# Fitting a minibinder to a DUF4911 protein

One glutamate on the target, a DUF4911 domain-containing protein from Desulfonatronum, draws a cluster of arginines from our 72-residue starting binder. Beside it lies a largely helical surface of phenylalanines and valines, which the binder's first two helices cover.

Target: MSESNTGRGPRWSSRIYLRVDPGDIAVMKFFLEACDNLAFLSTISPHTAVARLVFAPDQEIEVRRFLHAVALETPWTEVWSCRGNEP

Starting binder: MSESNLEILRLFLRFKREHPDKFKKNEKAFYALLGEAVKRRNVELFKRGIDRFLKESGGITPEEMIKIVEEQ

Structure prediction before any mutation:
Amino acid sequence: MSESNTGRGPRWSSRIYLRVDPGDIAVMKFFLEACDNLAFLSTISPHTAVARLVFAPDQEIEVRRFLHAVALETPWTEVWSCRGNEP
Amino acid sequence: MSESNLEILRLFLRFKREHPDKFKKNEKAFYALLGEAVKRRNVELFKRGIDRFLKESGGITPEEMIKIVEEQ
Repeated sequence: MSESNTGRGPRWSSRIYLRVDPGDIAVMKFFLEACDNLAFLSTISPHTAVARLVFAPDQEIEVRRFLHAVALETPWTEVWSCRGNEP
Repeated sequence: MSESNLEILRLFLRFKREHPDKFKKNEKAFYALLGEAVKRRNVELFKRGIDRFLKESGGITPEEMIKIVEEQ
């Protein structure tokens, strides 16, 4: 299936794990979906407020703009992230 | 992402933080307002909806909110 110059590995999306107020997760999820499903946001740990964003690697700039806008109103921290191998 | 939609996001999060009881009471109507404002990229429509929530003592259904913002 892959014709990538990076080899014949499986394809995967970019991911950002973040800690954010659980009360804001639903708003963020709805907004991302309303913006042409920019990224998929899901709760990883409801008690620790860790959420995961999954998105196509070529959307990273737009996802980062979204996260910046969120940061202006409510704090979040990046726990971990990795870049996907295909746009 | 349009600058209008980023502003709508910020206003939504700010309202939720500043008026959590009104947000919770009218949650479905808020999401209907958000969806419509984002679809139209219309910050002023969103602000008009917010002003209505601040003035309304009772609940607003999603359908009522859409009618309100389309009238003015």

All structures and outcomes here are computed predictions for the interface, not measurements. Edits always refer to the binder, and the starting design is our first running best.

## 1. Y31F

Q: Binder Y31, on helix 2, touches target V27 and F30 and hydrogen-bonds to V27's backbone. Is the Y31F variant predicted to bind more tightly than the running best?

A: No, far more weakly. It finds no reliable placement, suggesting that the hydroxyl matters.

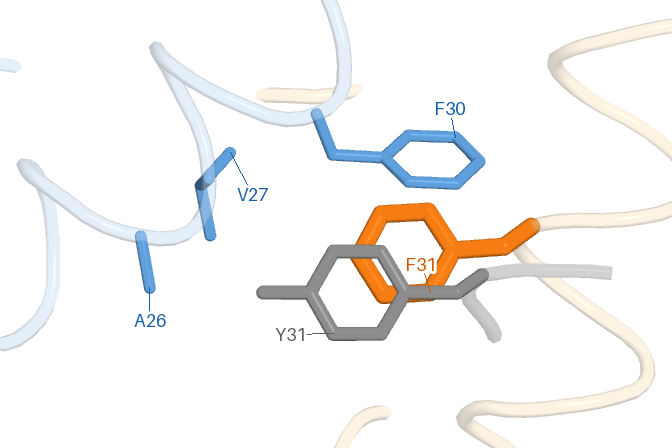
Y31F beside target A26, V27 and F30, with the old side chain gray, the new one orange and target residues blue. Dashes in these pictures mark polar contacts in a single prediction; some don't hold up in repeat predictions, and the text doesn't count them.

## 2. G35I

Q: Binder G35, on helix 2, grazes target F30. True or false: G35I lowers predicted binding.

A: True, sharply. The binder cannot be placed with confidence, perhaps because branched isoleucine crowds the gap.

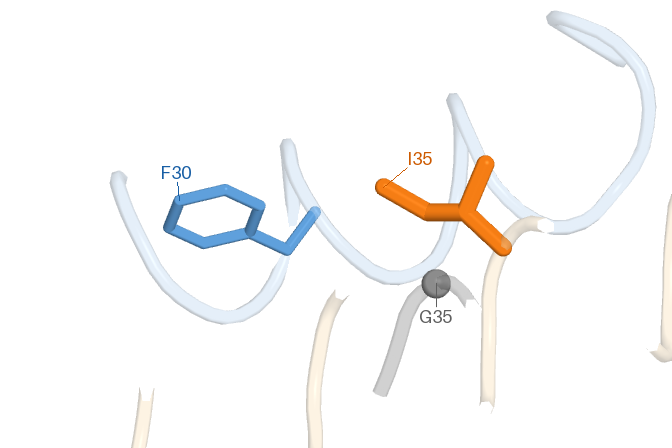
G35I beside target F30.

## 3. F12I, R17Y, F23R

Q: Binder F12 rests on target V27, which binder F23 brushes. Binder R17 bonds to target E73's side chain and backbone. Do F12I, R17Y and F23R damage predicted binding?

A: They do, severely, and the pose becomes uncertain. Tyrosine cannot keep the salt bridge, though any of the edits could be responsible.

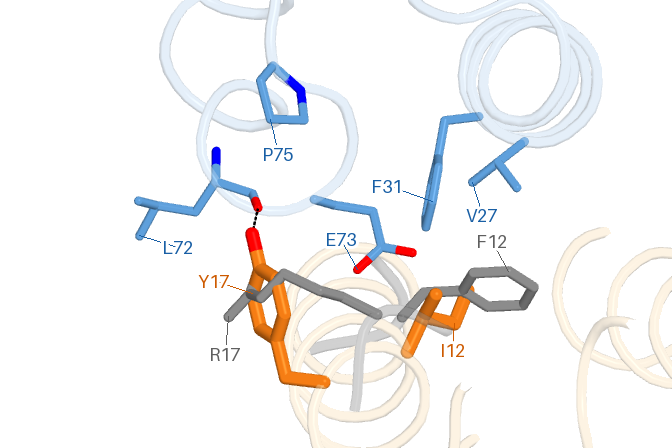
F12I and R17Y near target V27, F31 and E73.

## 4. E3I, L6V, R17H

Q: Binder E3 pairs with target R65, binder L6 leans on it, and binder R17 pairs with target E73. With E3I, L6V and R17H, is modelled binding stronger or weaker?

A: Much weaker, with no dependable pose. Removing charges at both ends of helix 1 is a plausible cause.

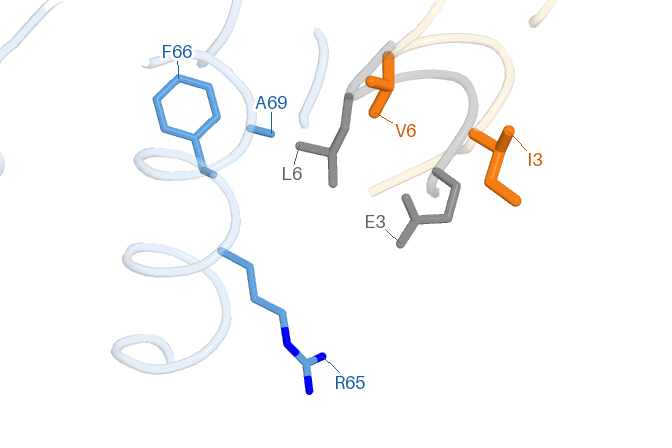
L6V and E3I near target R65, F66 and A69.

## 5. K16R, Y31F, L34Y

Q: Binder K16 contacts target G23, D24 and V27; binder Y31 meets target V27 and F30; binder L34 covers target F30 and F31. Should K16R, Y31F and L34Y tighten binding?

A: No; predicted binding is far weaker. Binder R16 adds a salt bridge to target D21, but position 31 loses its hydrogen bond, binder Y34 trades target F31 for V27, and binder R10's bridge to target E73 breaks. Y31F, already costly alone, is a suspect.

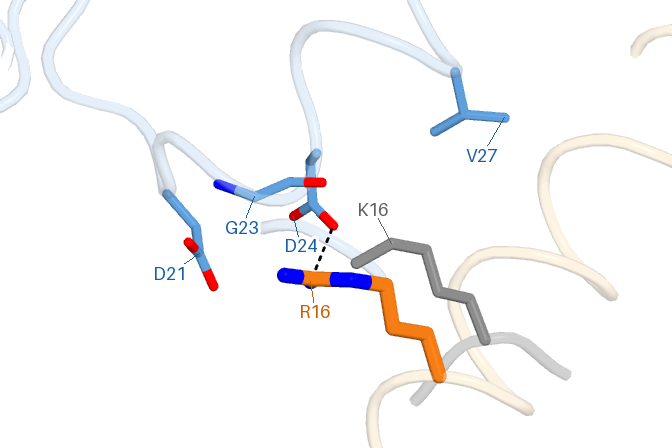
K16R among target D21, G23, D24 and V27.

## 6. R10M, Y31P, L34W

Q: Binder R10 lies along target A69 and L72 and pairs with E73, while binder Y31 and L34 share target F30. True or false: R10M, Y31P and L34W reduce expected binding.

A: True, greatly. No convincing complex forms. Lost charge, a lost aromatic ring and added bulk could each contribute.

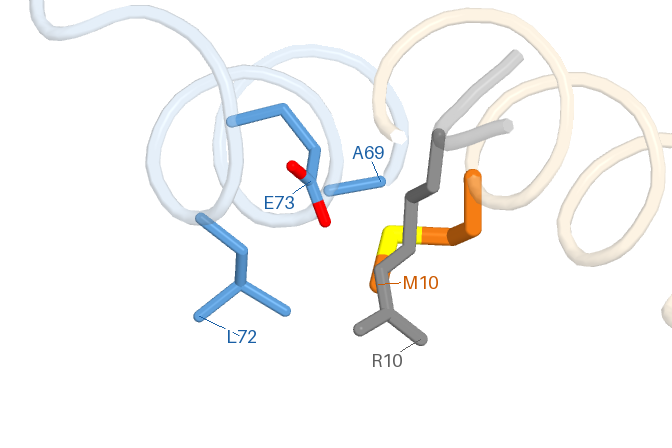
R10M near target A69, L72 and E73.

## 7. G35P

Q: Binder G35 only skims target F30. Does G35P damage modelled binding?

A: It doesn't; binding improves, and this variant becomes the running best. The proline lightly touches target A34, and binder V38 gains target C35. Proline often disrupts helices, but here its compact, rigid ring may adjust helix 2 where isoleucine would not fit.

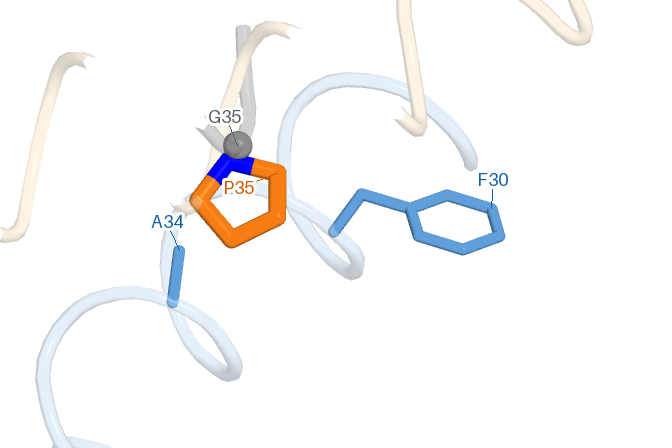
G35P near target F30 and A34.

## 8. Y31L

Q: In the running best, binder Y31 rests against target F30 without its earlier hydrogen bond. Is Y31L predicted to make binding stronger or weaker?

A: Far weaker, and the placement is unreliable. A greasy side chain alone seems insufficient here.

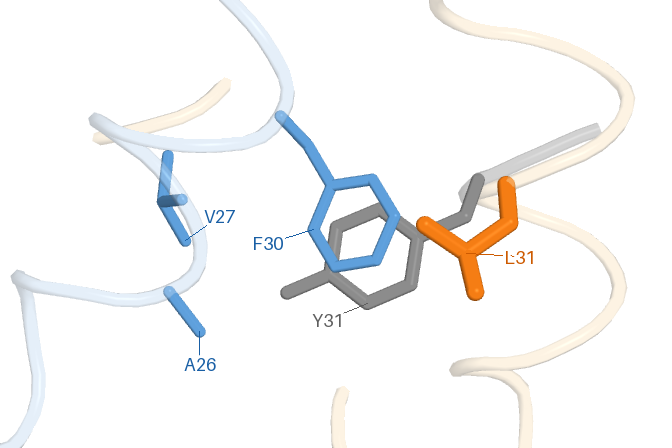
Y31L, laid onto the earlier design's pose, near target A26, V27 and F30.

## 9. E3Q, N5V, V38W

Q: Binder E3 pairs with target R65, binder N5 grazes target F31, and binder V38 nestles against target F31, A34 and C35. Do E3Q, N5V and V38W tighten predicted binding?

A: No; it falls steeply, leaving no trustworthy pose. Glutamine lacks the charge and tryptophan may be too large, but we cannot separate the effects.

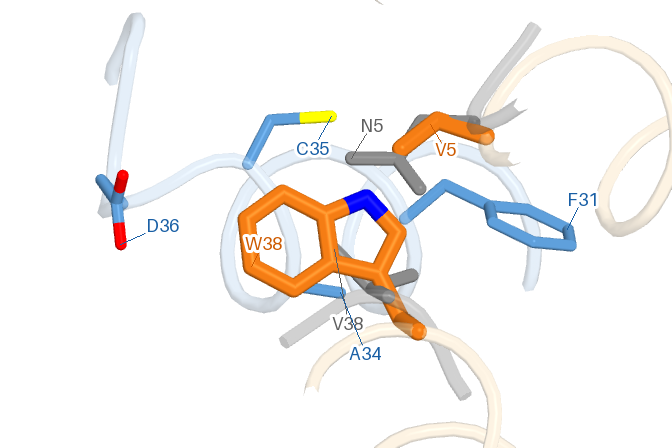
V38W and N5V near target F31, A34 and C35.

## 10. Y31F with P35 present

Q: Binder Y31 lies against target F30. True or false: in this background, Y31F lowers predicted binding.

A: True, by a wide margin. The new ring shifts to target V27, binder R10 loses its bridge to target E73, and binder L13 leaves target D24 and V27. Tyrosine seems to help seat the whole binder, though no steady hydrogen bond explains why.

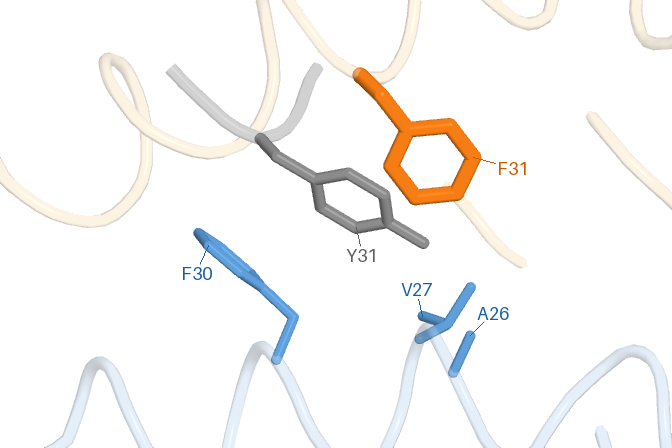
Y31F near target A26, V27 and F30.

## 11. E3D, F12M, K24R

Q: Binder E3 pairs with target R65, binder F12 touches target V27, and binder K24 has no lasting target contact. Do E3D, F12M and K24R damage expected binding?

A: They don't; it improves, and all three carry forward in the new running best. Binder D3 keeps the salt bridge, M12 spans target V27 and F31, and R24 stays clear. Binder L9 gains target V70, while binder L13 loses target V27. Flexible methionine may fit the patch better, but the credit belongs to the set.

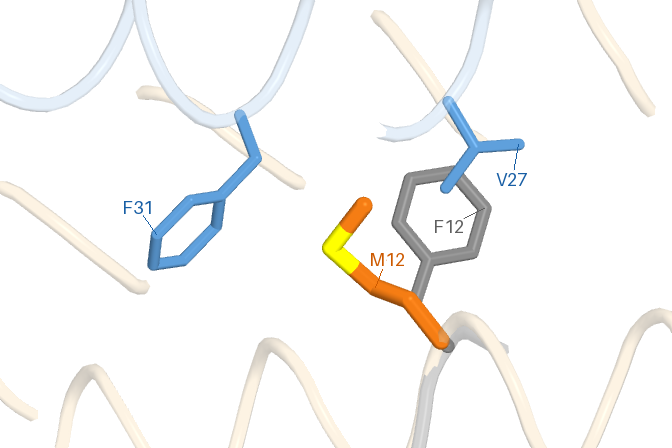
F12M near target V27 and F31.

## 12. K16L

Q: Binder K16 pairs with target D24, hydrogen-bonds to G23's backbone and touches V27. With K16L, is modelled binding stronger or weaker?

A: Much weaker; the binder has no settled position. Leucine can make neither polar interaction, so the positive tip probably anchors this edge.

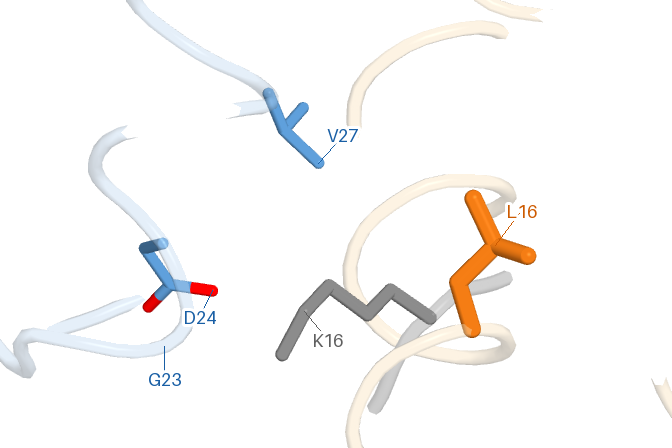
K16L, laid onto the earlier design's pose, near target G23, D24 and V27.

## 13. N5D

Q: Binder N5 brushes target F31 and C35. Is the N5D variant predicted to bind more tightly?

A: No, binding is essentially unchanged, so we keep N5. Aspartate sits closer to both residues, and binder M1 gains contacts, including target C35 and L38. However, binder M12 and V38 lose target F31, and binder L9 loses target V70. The changes appear to cancel.

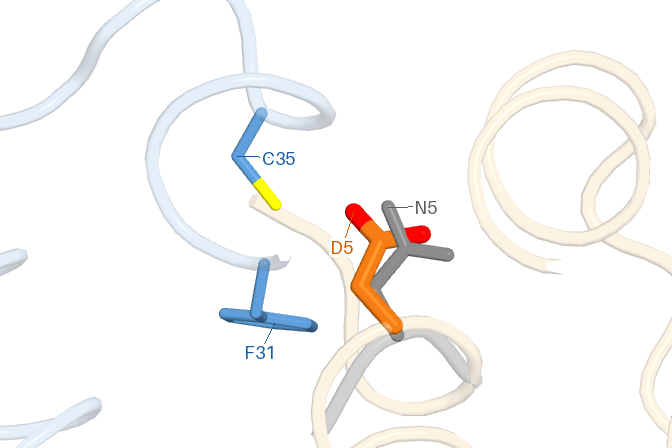
N5D near target F31 and C35.

## 14. D3E, M12F, V38I

Q: Binder D3 pairs with target R65, binder M12 spans target V27 and F31, and binder V38 meets target F31, A34 and C35. True or false: D3E, M12F and V38I lower predicted binding.

A: True, it binds less well. Binder E3 and I38 keep the same partners, but F12 misses target F31, binder L9 loses target V70, and binder M1 loses target F66. This hints that the reversions undo useful packing, though V38I may contribute.

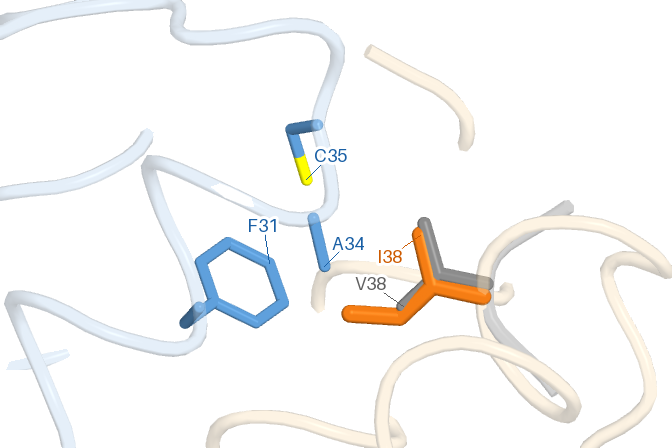
V38I near target F31, A34 and C35.

## 15. R10K

Q: Binder R10 touches target A69 and L72 and forms a salt bridge with E73. Does R10K damage modelled binding?

A: It doesn't; binding is stable, and the running best stands. Lysine still touches target A69 and E73 but loses L72 and the bridge, while binder Y31 regains its hydrogen bond. Binder R14 and R17 may satisfy the glutamate well enough.

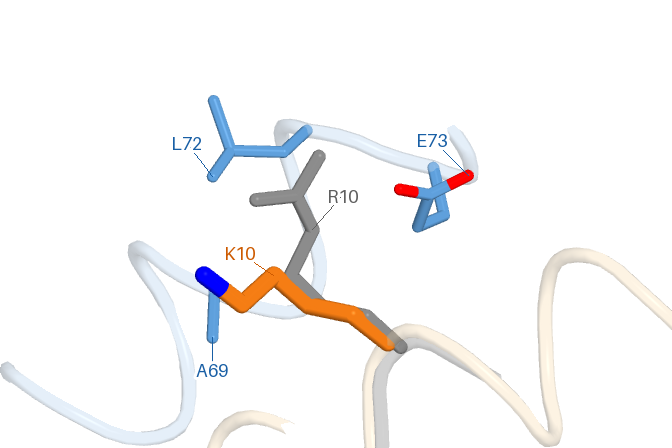
R10K near target A69, L72 and E73.

## 16. R14A

Q: Binder R14 lies against target E73 and pairs with its charge. With R14A, is predicted binding stronger or weaker?

A: Neither; about equal, so R14 stays. Alanine scarcely reaches the glutamate, and binder Y31's hydrogen bond again returns. With binder R10 and R17 present, this bridge looks dispensable.

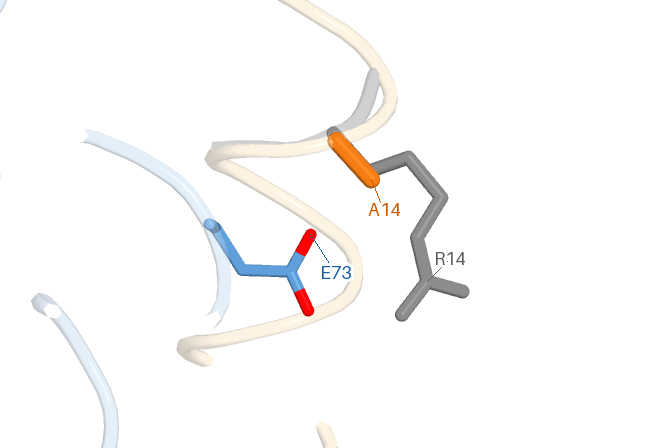
R14A beside target E73.

## What this target wants

The overall best is variant 11, carrying E3D, F12M, K24R and G35P. Its modelled interface is confident, and it is predicted to bind far better than the start.

Final binder: MSDSNLEILRLMLRFKREHPDKFRKNEKAFYALLPEAVKRRNVELFKRGIDRFLKESGGITPEEMIKIVEEQ

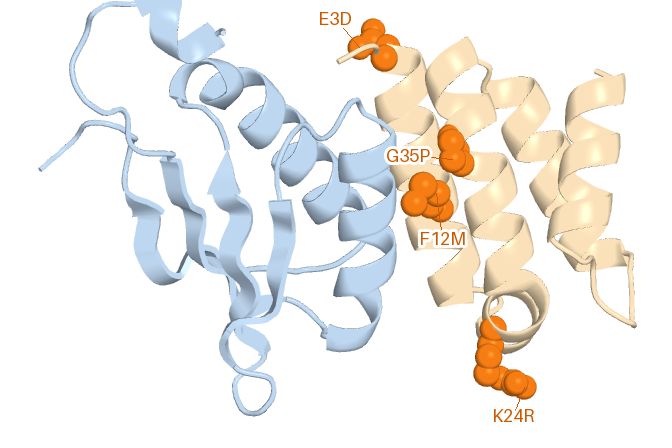
The final complex, with the target pale blue, the binder pale orange and side chains changed from the start as orange spheres.

The predictions favor a hydrophobic center over target V27, F30, F31, F66 and V70, supplied by binder M1, L9, M12, L13, F23, L34 and V38. They favor tyrosine specifically at binder position 31, and proline over glycine or isoleucine at 35.

Around that center they favor matching charges: a positive residue at binder 16 for target D24, an acid at binder 3 for target R65, and arginines around target E73. The bridge from either binder R10 or R14 can be spared. Binder R17 and the acid at 3 look worth keeping, though they were removed only alongside other edits.

The modelled results argue against replacing binder Y31 or making position 16 hydrophobic and, less certainly, against large aromatics at binder 34 and 38.